Editing a minibinder against an HPr kinase/phosphorylase domain protein

The target was an HPr kinase/phosphorylase C-terminal domain-containing protein from Spiribacter.

Target sequence: MTQIPGTLVSVNGRGILLRGAAGMGKSDTVLMLLRDGHQLIADDAVDVTIAAGQLTGRSPAGTPGLLCLRGPGLFDVTRRFGPEATATSASIDWAVELTRERRPATSQTDWQSVVIAGIRIPQIALSPDRPVAELIQVLEVGTCD

Starting binder sequence: LPFIPMTPEEERELEEVFERLLREFKRLVREFGPPPDFTPEDTELLDDLATIAVYLRRAREAR

Here is the predicted structure of the unmutated complex.
């Protein structure tokens, strides 16, 4: 079991690992996804395991419903959005890096890959100035096989 | 309710546009494979879909 930094959400049954420095809009992205009926698995740190070549993430220390907000501090997702807004675990299927670094002035996507616990998964870089929650949802629906 | 207005008919029309564009995006991904190498056309379509999704969210929040 390996612990990694980041926030894990589930969208349509697939896990997206949100990465990025403090202040890059991870919590805002999570809140928008929760308002759209998706799930939080882990905020700030994710416990990662591997079974049959698949990555699984869980909340450390059994507190899966807590989201750290800069203003109010810890926020109880289950209390605000109901128990279906959290889950104890999810697969980790792809990642989003929130960053203000830009590619040259092309409109090409910034797809990459990242290795998590020996498993390569897709990663996309998105600026926090873009509609990140909507982009995540479109990318998940549009790329589902 | 705020004065921010999309009529129910306009909202339904925009949802229809979203669904058509999403079907087109899925077809392109099937034909050419999923990321990482979006074409410029795929990227433009993705941006249009995300923009429409923002407008639809705002319409729901405004009522």
């Amino acid at each position: 079991m390996t612990q990694i930094p980041g926030t894990l959400v589930s969208v349509n049954g697939r896990g997206i690992l949100l990465r990025g420095a403090a202040g890059m809009g991870k919590s805002d992205t999570v809140l928008m996804l929760l308002r759209d009926g998706h799930q939080l698995i882990a905020d700030d740190a994710v416990d990662v395991t591997i079974a049959a070549g698949q990555l699984t993430g869980r909340s450390p220390a059994g507190t899966p419903g807590l989201l750290c907000l800069r203003g109010p501090g810890l926020f109880d997702v289950t209390r605000r959005f109901g128990p279906e807004a959290t889950a104890t675990s999810a697969s980790i299927d792809w990642a989003v890096e929130l960053t203000r670094e830009r590619r040259p002035a092309t409109s090409q996507t910034d797809w990459q890959s990242v290795v998590i616990a020996g498993i390569r998964i897709p990663q996309i870089a998105l600026s926090p100035d873009r509609p990140v929650a909507e982009l995540i949802q479109v990318l998940e629906v549009g790329t589902c096989d | 309710l705020p004065f921010i207005p999309m009529t129910p008919e306009e909202e339904r029309e925009l949802e229809e546009v979203f669904e058509r564009l999403l079907r087109e995006f899925k077809r392109l991904v099937r034909e050419f494979g999923p990321p990482p190498d979006f074409t410029p056309e795929d990227t433009e379509l993705l941006d249009d879909l995300a923009t429409i999704a923002v407008y639809l969210r705002r319409a729901r929040e405004a009522r």

All structures and outcomes here were computed, and none was confirmed by experiment.

The first variant, with L22F, P34R and V54S, was predicted to bind worse than the start. Leu22, in the binder's first helix, had rested on target Val141, and Val54, in its second, on target Pro131 and Glu134. Pro34, in the connecting loop, had no regular partner. The variant could not be placed reliably, and no single edit could be blamed.

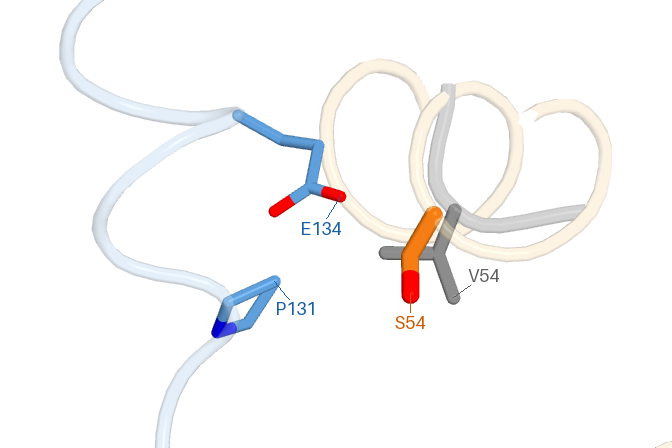
V54S beside target Pro131 and Glu134, with the old side chain gray, the new one orange and target residues blue. Dashes in these pictures mark polar contacts in a single prediction; the discussion ignores those that don't recur across predictions.

Combining L22K, A53N and E61N also made binding less likely, by the model. The edits put a charge by target Val141, enlarged the side chain facing target Glu134 and removed a salt bridge to target Arg35. With no dependable structure, any of these could have been responsible.

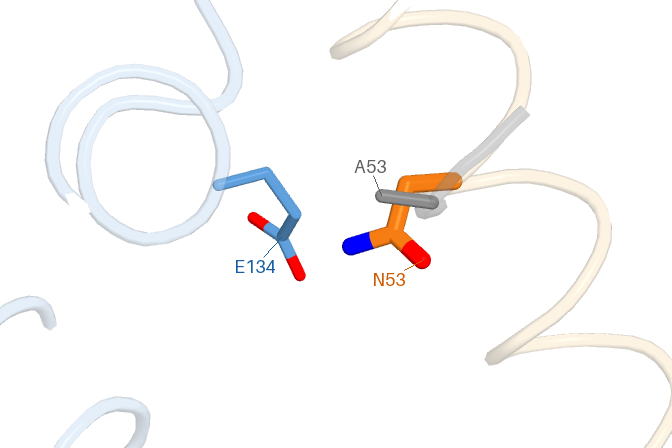
A53N next to target Glu134.

A50E alone was predicted to bind worse. Binder Ala50, in the second helix, had sat against target Leu135. The glutamate's position was uncertain, but a long, charged side chain probably suited this close hydrophobic contact poorly.

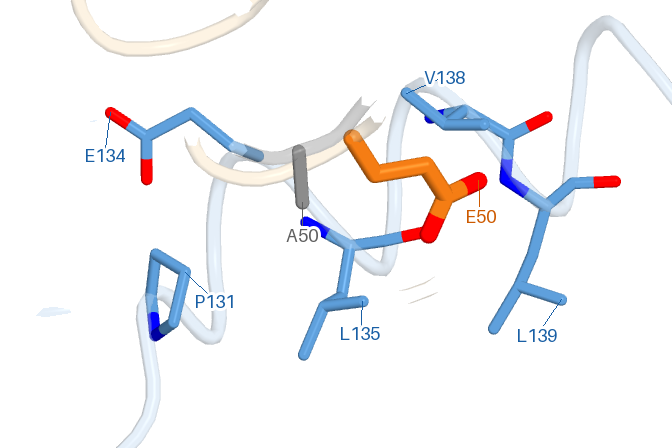
A50E laid onto the earlier pose, near target Glu134, Leu135 and Val138.

With L22F by itself, the design was less likely to bind, by the model, and had no well-defined placement. The ring may have been too bulky where leucine met target Val141. This edit could have sufficed to sink the first variant.

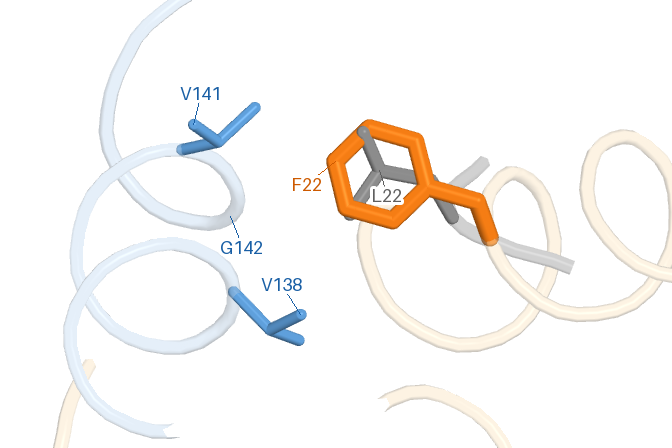
L22F with target Val138, Val141 and Gly142.

Next came L1G, D37N and V54S, which were predicted to bind better and became the best design so far. Neither loop position, 1 or 37, touched the target consistently before or after. Binder Ser54 kept valine's contact with target Glu134 but left Pro131, while binder Ala50 gained target Glu134 and binder Pro40 gained target Ser107. A small polar residue may have suited the acidic neighbour, though serine was not tested alone.

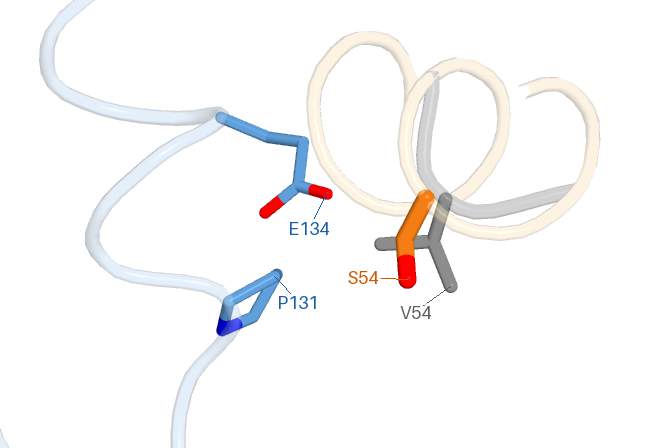
V54S with target Pro131 and Glu134.

On that background, F18E, D47S and A53N made binding far less likely, by the model, and left no credible pose. Binder Phe18 had covered target Val138, while Asp47 and Ala53 had met target Arg130 and Glu134. Replacing a hydrophobic ring with a charge was one plausible cost among the three.

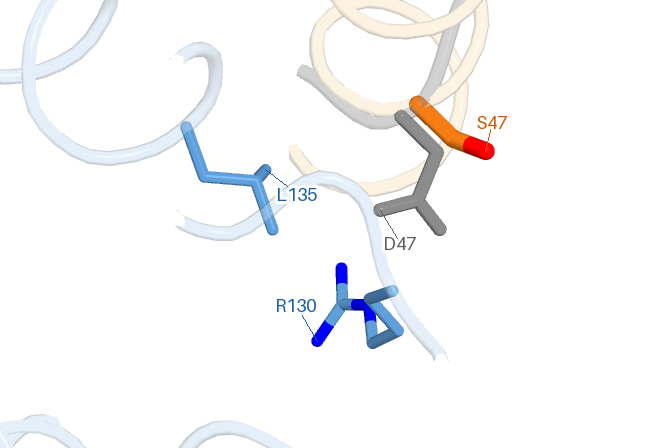
D47S laid onto the earlier pose, near target Arg130 and Leu135.

The variant carrying P36H, S54N and R57Y was predicted to bind far worse. Binder Pro36 had only grazed target Trp111, and Ser54 had touched target Glu134. Binder Arg57, however, had lain against target Met32 and formed salt bridges with Asp36 and Glu134. Tyrosine cannot supply that charge, making it the chief suspect, although no reliable complex emerged.

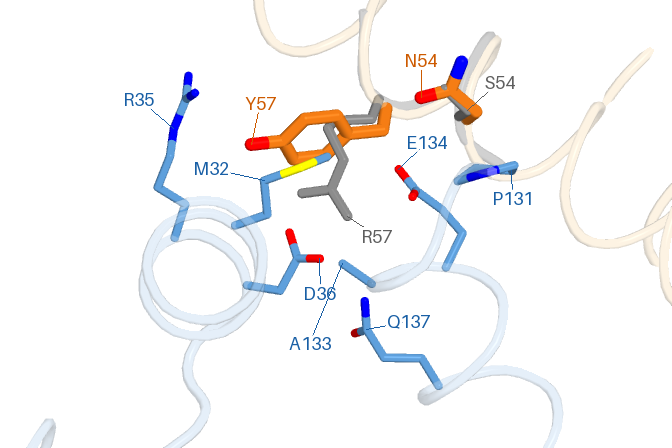
R57Y and S54N laid onto the earlier pose, near target Met32, Asp36 and Glu134.

F25Y, F38Q and A50Q together left the design much less likely to bind, by the model. All three added polarity at packing sites: binder Phe25 had met target Gly142, Phe38 target Leu139 and Thr143, and Ala50 target Glu134 and Leu135. The pose was unresolved, but this largely nonpolar surface probably offered the new groups few partners.

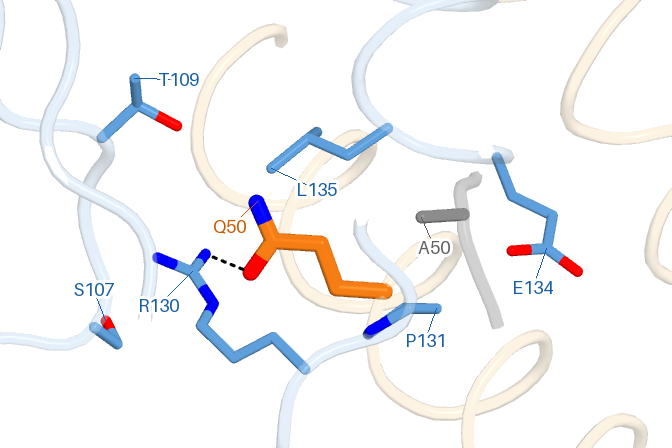
A50Q among target Arg130, Pro131, Glu134 and Leu135.

Predicted binding was also far worse with L22I, N37Q and T39I. Only Leu22 had held a steady contact, with target Val141. Isoleucine branches nearer the backbone and may have disturbed the helix or its packing, but without a trustworthy pose the two loop edits could not be cleared.

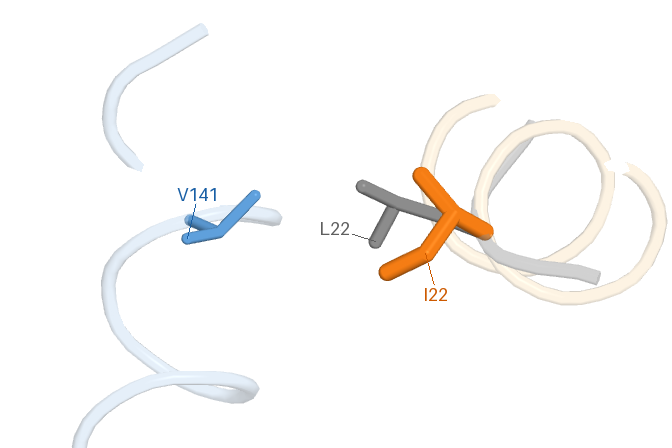
L22I beside target Val141.

The single edit D47P was predicted to bind far worse. It removed the salt bridge to target Arg130, and the binder no longer settled convincingly. Proline also lacks the backbone hydrogen a helix needs, so the damage may have come from distorting the second helix rather than from losing the charge.

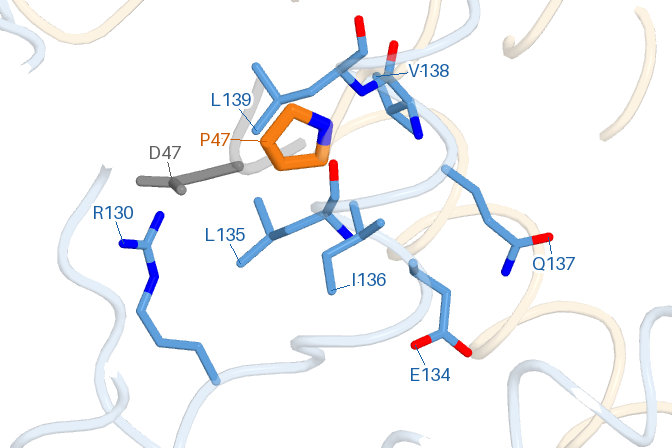
D47P laid onto the earlier pose, near target Arg130 and Leu135.

T43N made binding more likely, by the model, and was carried forward. Near the start of the binder's second helix, threonine had just brushed target Thr109, whereas asparagine packed against it. That closer fit among polar side chains may have outweighed losing the contact between binder Pro40 and target Ser107.

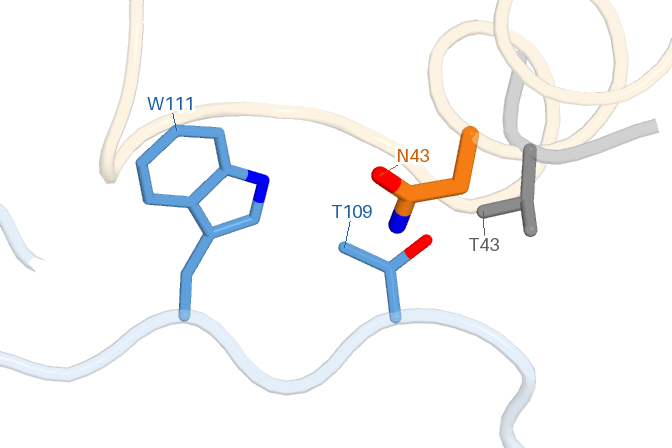
T43N with target Thr109 and Trp111.

L21K left predicted binding about the same and was not kept. Neither leucine nor lysine engaged the target from this first-helix position, which probably explained the tolerance.

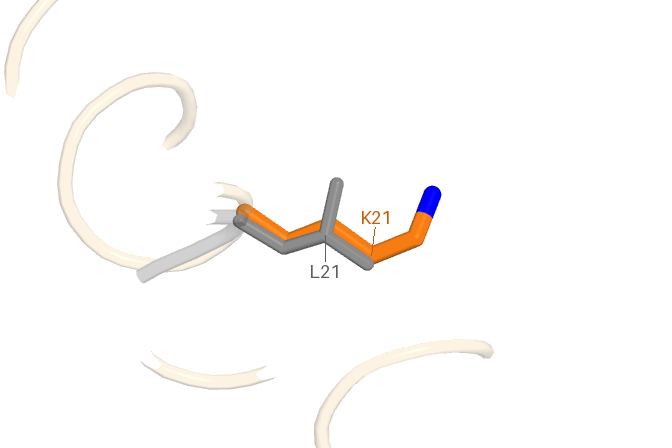
L21K, with no target residue close enough to draw.

A variant with F25I, L46I and D47S was far less likely to bind, by the model. Binder Phe25 had lain on target Val138 and Gly142, and binder Leu46 on target Leu135, Val138 and Leu139. Isoleucine preserved hydrophobicity but changed shape, perhaps spoiling that fit. The salt bridge to target Arg130 went too, and no firm pose separated the effects.

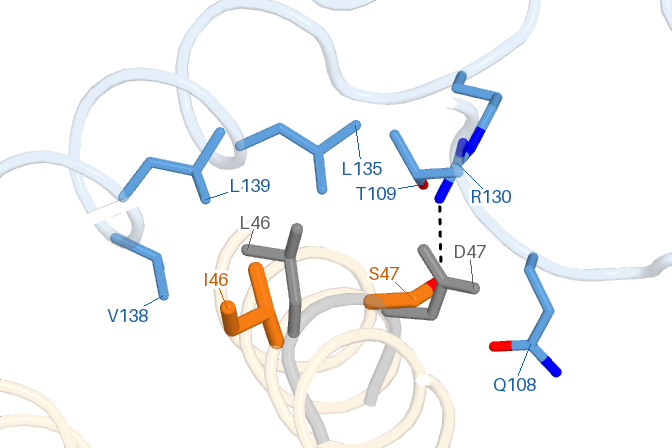
L46I and D47S near target Arg130, Leu135, Val138 and Leu139.

With P5K, N43T and D47L, the binder was predicted to bind better, and this became the best design so far. Position 5 still had no steady contact. The restored Thr43 hydrogen-bonded to target Trp111, replacing asparagine's contact with Thr109. Binder Leu47 packed against target Arg130 instead of pairing with its charge, so that salt bridge was evidently dispensable here. In the binder's loop, Pro35 and Pro36 reached target Pro122, and Pro35 also reached Leu139. Leucine may have suited the arginine's aliphatic stem, but the credit belonged to the set.

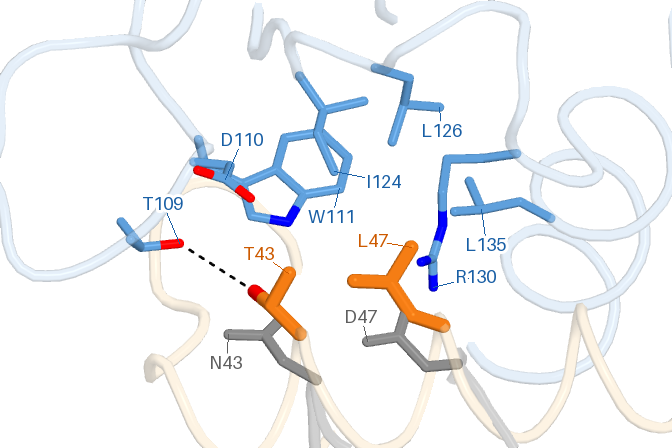
D47L and N43T near target Thr109, Trp111, Arg130 and Leu135.

P34R, now tried alone, made binding more likely, by the model, and was kept. Proline had scarcely reached target Thr143. Arginine lay against target Arg14 and Leu139 and formed a salt bridge with Glu140, which apparently outweighed the nearby positive charge of Arg14. The helix contacts shifted too: binder Leu22 moved from target Val141 to Gly142, and binder Phe25 from target Gly142 to Val138, which binder Phe18 released. Binder Ala50 gained target Pro131.

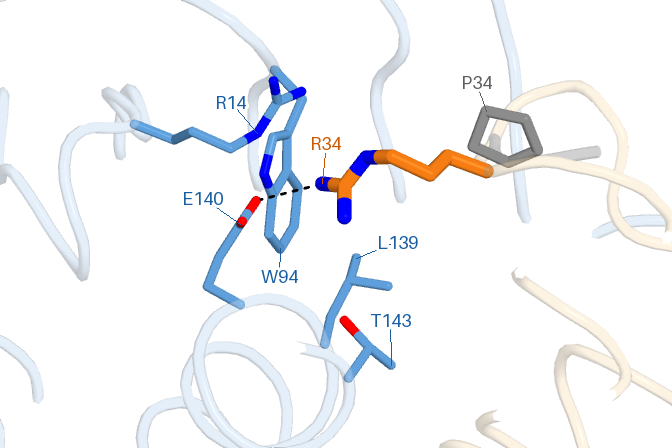
P34R with target Arg14, Leu139, Glu140 and Thr143.

The combination E11I, D42T and E61A was predicted to bind far worse. Only Glu61, at the end of the binder's second helix, had had a regular partner, in its salt bridge to target Arg35. Losing that may have contributed, but the pose was uncertain and the contacts did not explain so large a drop.

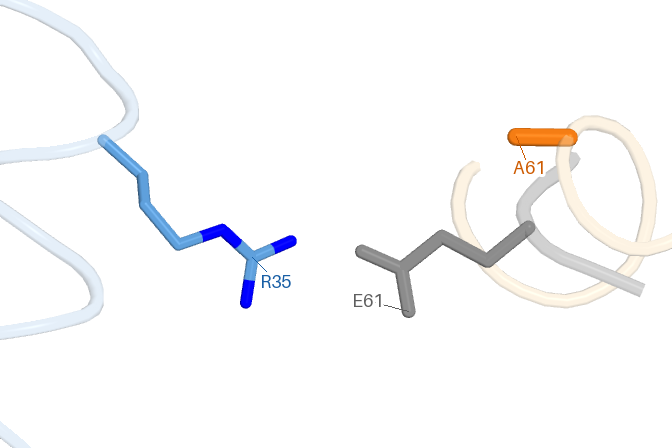
E61A laid onto the earlier pose, beside target Arg35.

R34P, T43N and E61A gave a variant less likely to bind, by the model. Binder Asn43 kept a hydrogen bond to target Trp111, but the salt bridges to target Glu140 and Arg35 disappeared, probably accounting for the decline, and the shifts that had accompanied Arg34 reversed. A pose survived, so binder Glu61 was not essential for docking in the model.

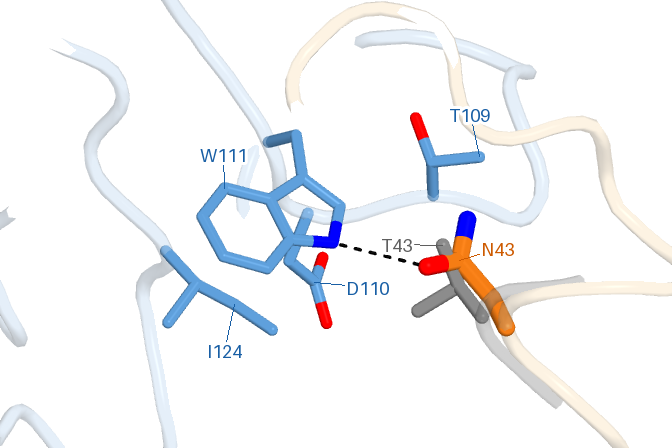
T43N near target Thr109, Asp110 and Trp111.

With R34L, predicted binding was far worse. Leucine could not replace the salt bridge to target Glu140. That alone did not explain why the pose dissolved, since proline had supported one; perhaps leucine offered neither arginine's charge nor proline's restraint on the loop.

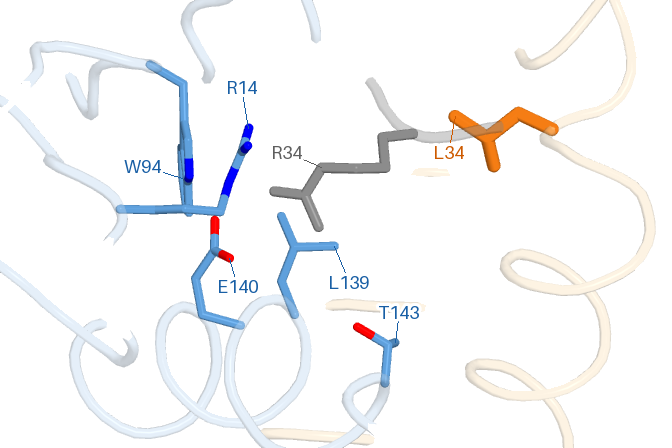
R34L laid onto the earlier pose, near target Arg14, Leu139 and Glu140.

L46K made the design far less likely to bind, by the model, with no clear docking position. Binder Leu46 had nestled against target Leu135 and Val138, where lysine would probably have buried an unpaired charge.

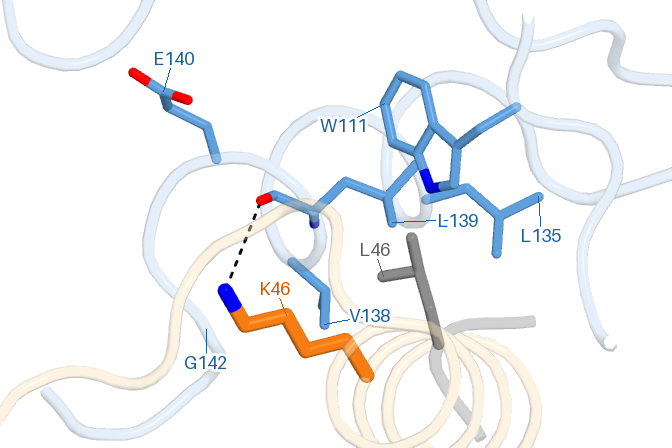
L46K near target Leu135, Val138 and Leu139.

The best design overall was the one obtained by adding P34R alone. It differed from the start by L1G, P5K, P34R, D37N, D47L and V54S, and was predicted to bind far better, with a confidently modelled interface.

Final binder sequence: GPFIKMTPEEERELEEVFERLLREFKRLVREFGRPPNFTPEDTELLLDLATIASYLRRAREAR

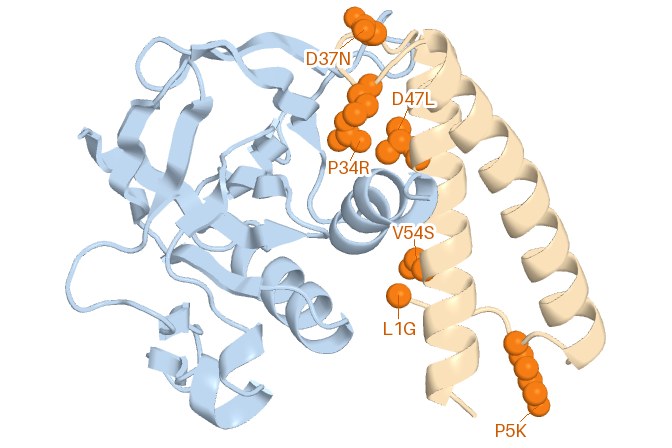
The final complex, with the target pale blue, the binder pale orange and side chains that differ from the start as orange spheres.

The predictions favored a hydrophobic face laid over the target helix bearing Leu135, Val138, Leu139 and Gly142, supplied by binder Leu22, Phe25, Leu46 and Leu49, with Leu47 extending it to target Arg130. They favored small residues at binder positions 50, 53 and 54, close against target Glu134. Binder Pro35 and Phe38 packed around target Trp111, while a small polar residue at 43 provided a hydrogen bond. At the edges, the preferred design matched charges: binder Arg34 with target Glu140, binder Arg57 with target Asp36 and Glu134, and binder Glu61 with target Arg35. The clearest things to avoid, each tested alone, were phenylalanine at binder position 22, leucine at 34, lysine at 46, proline at 47 and glutamate at 50. Most other preferences rested on modelled contacts and combined edits, and were less certain.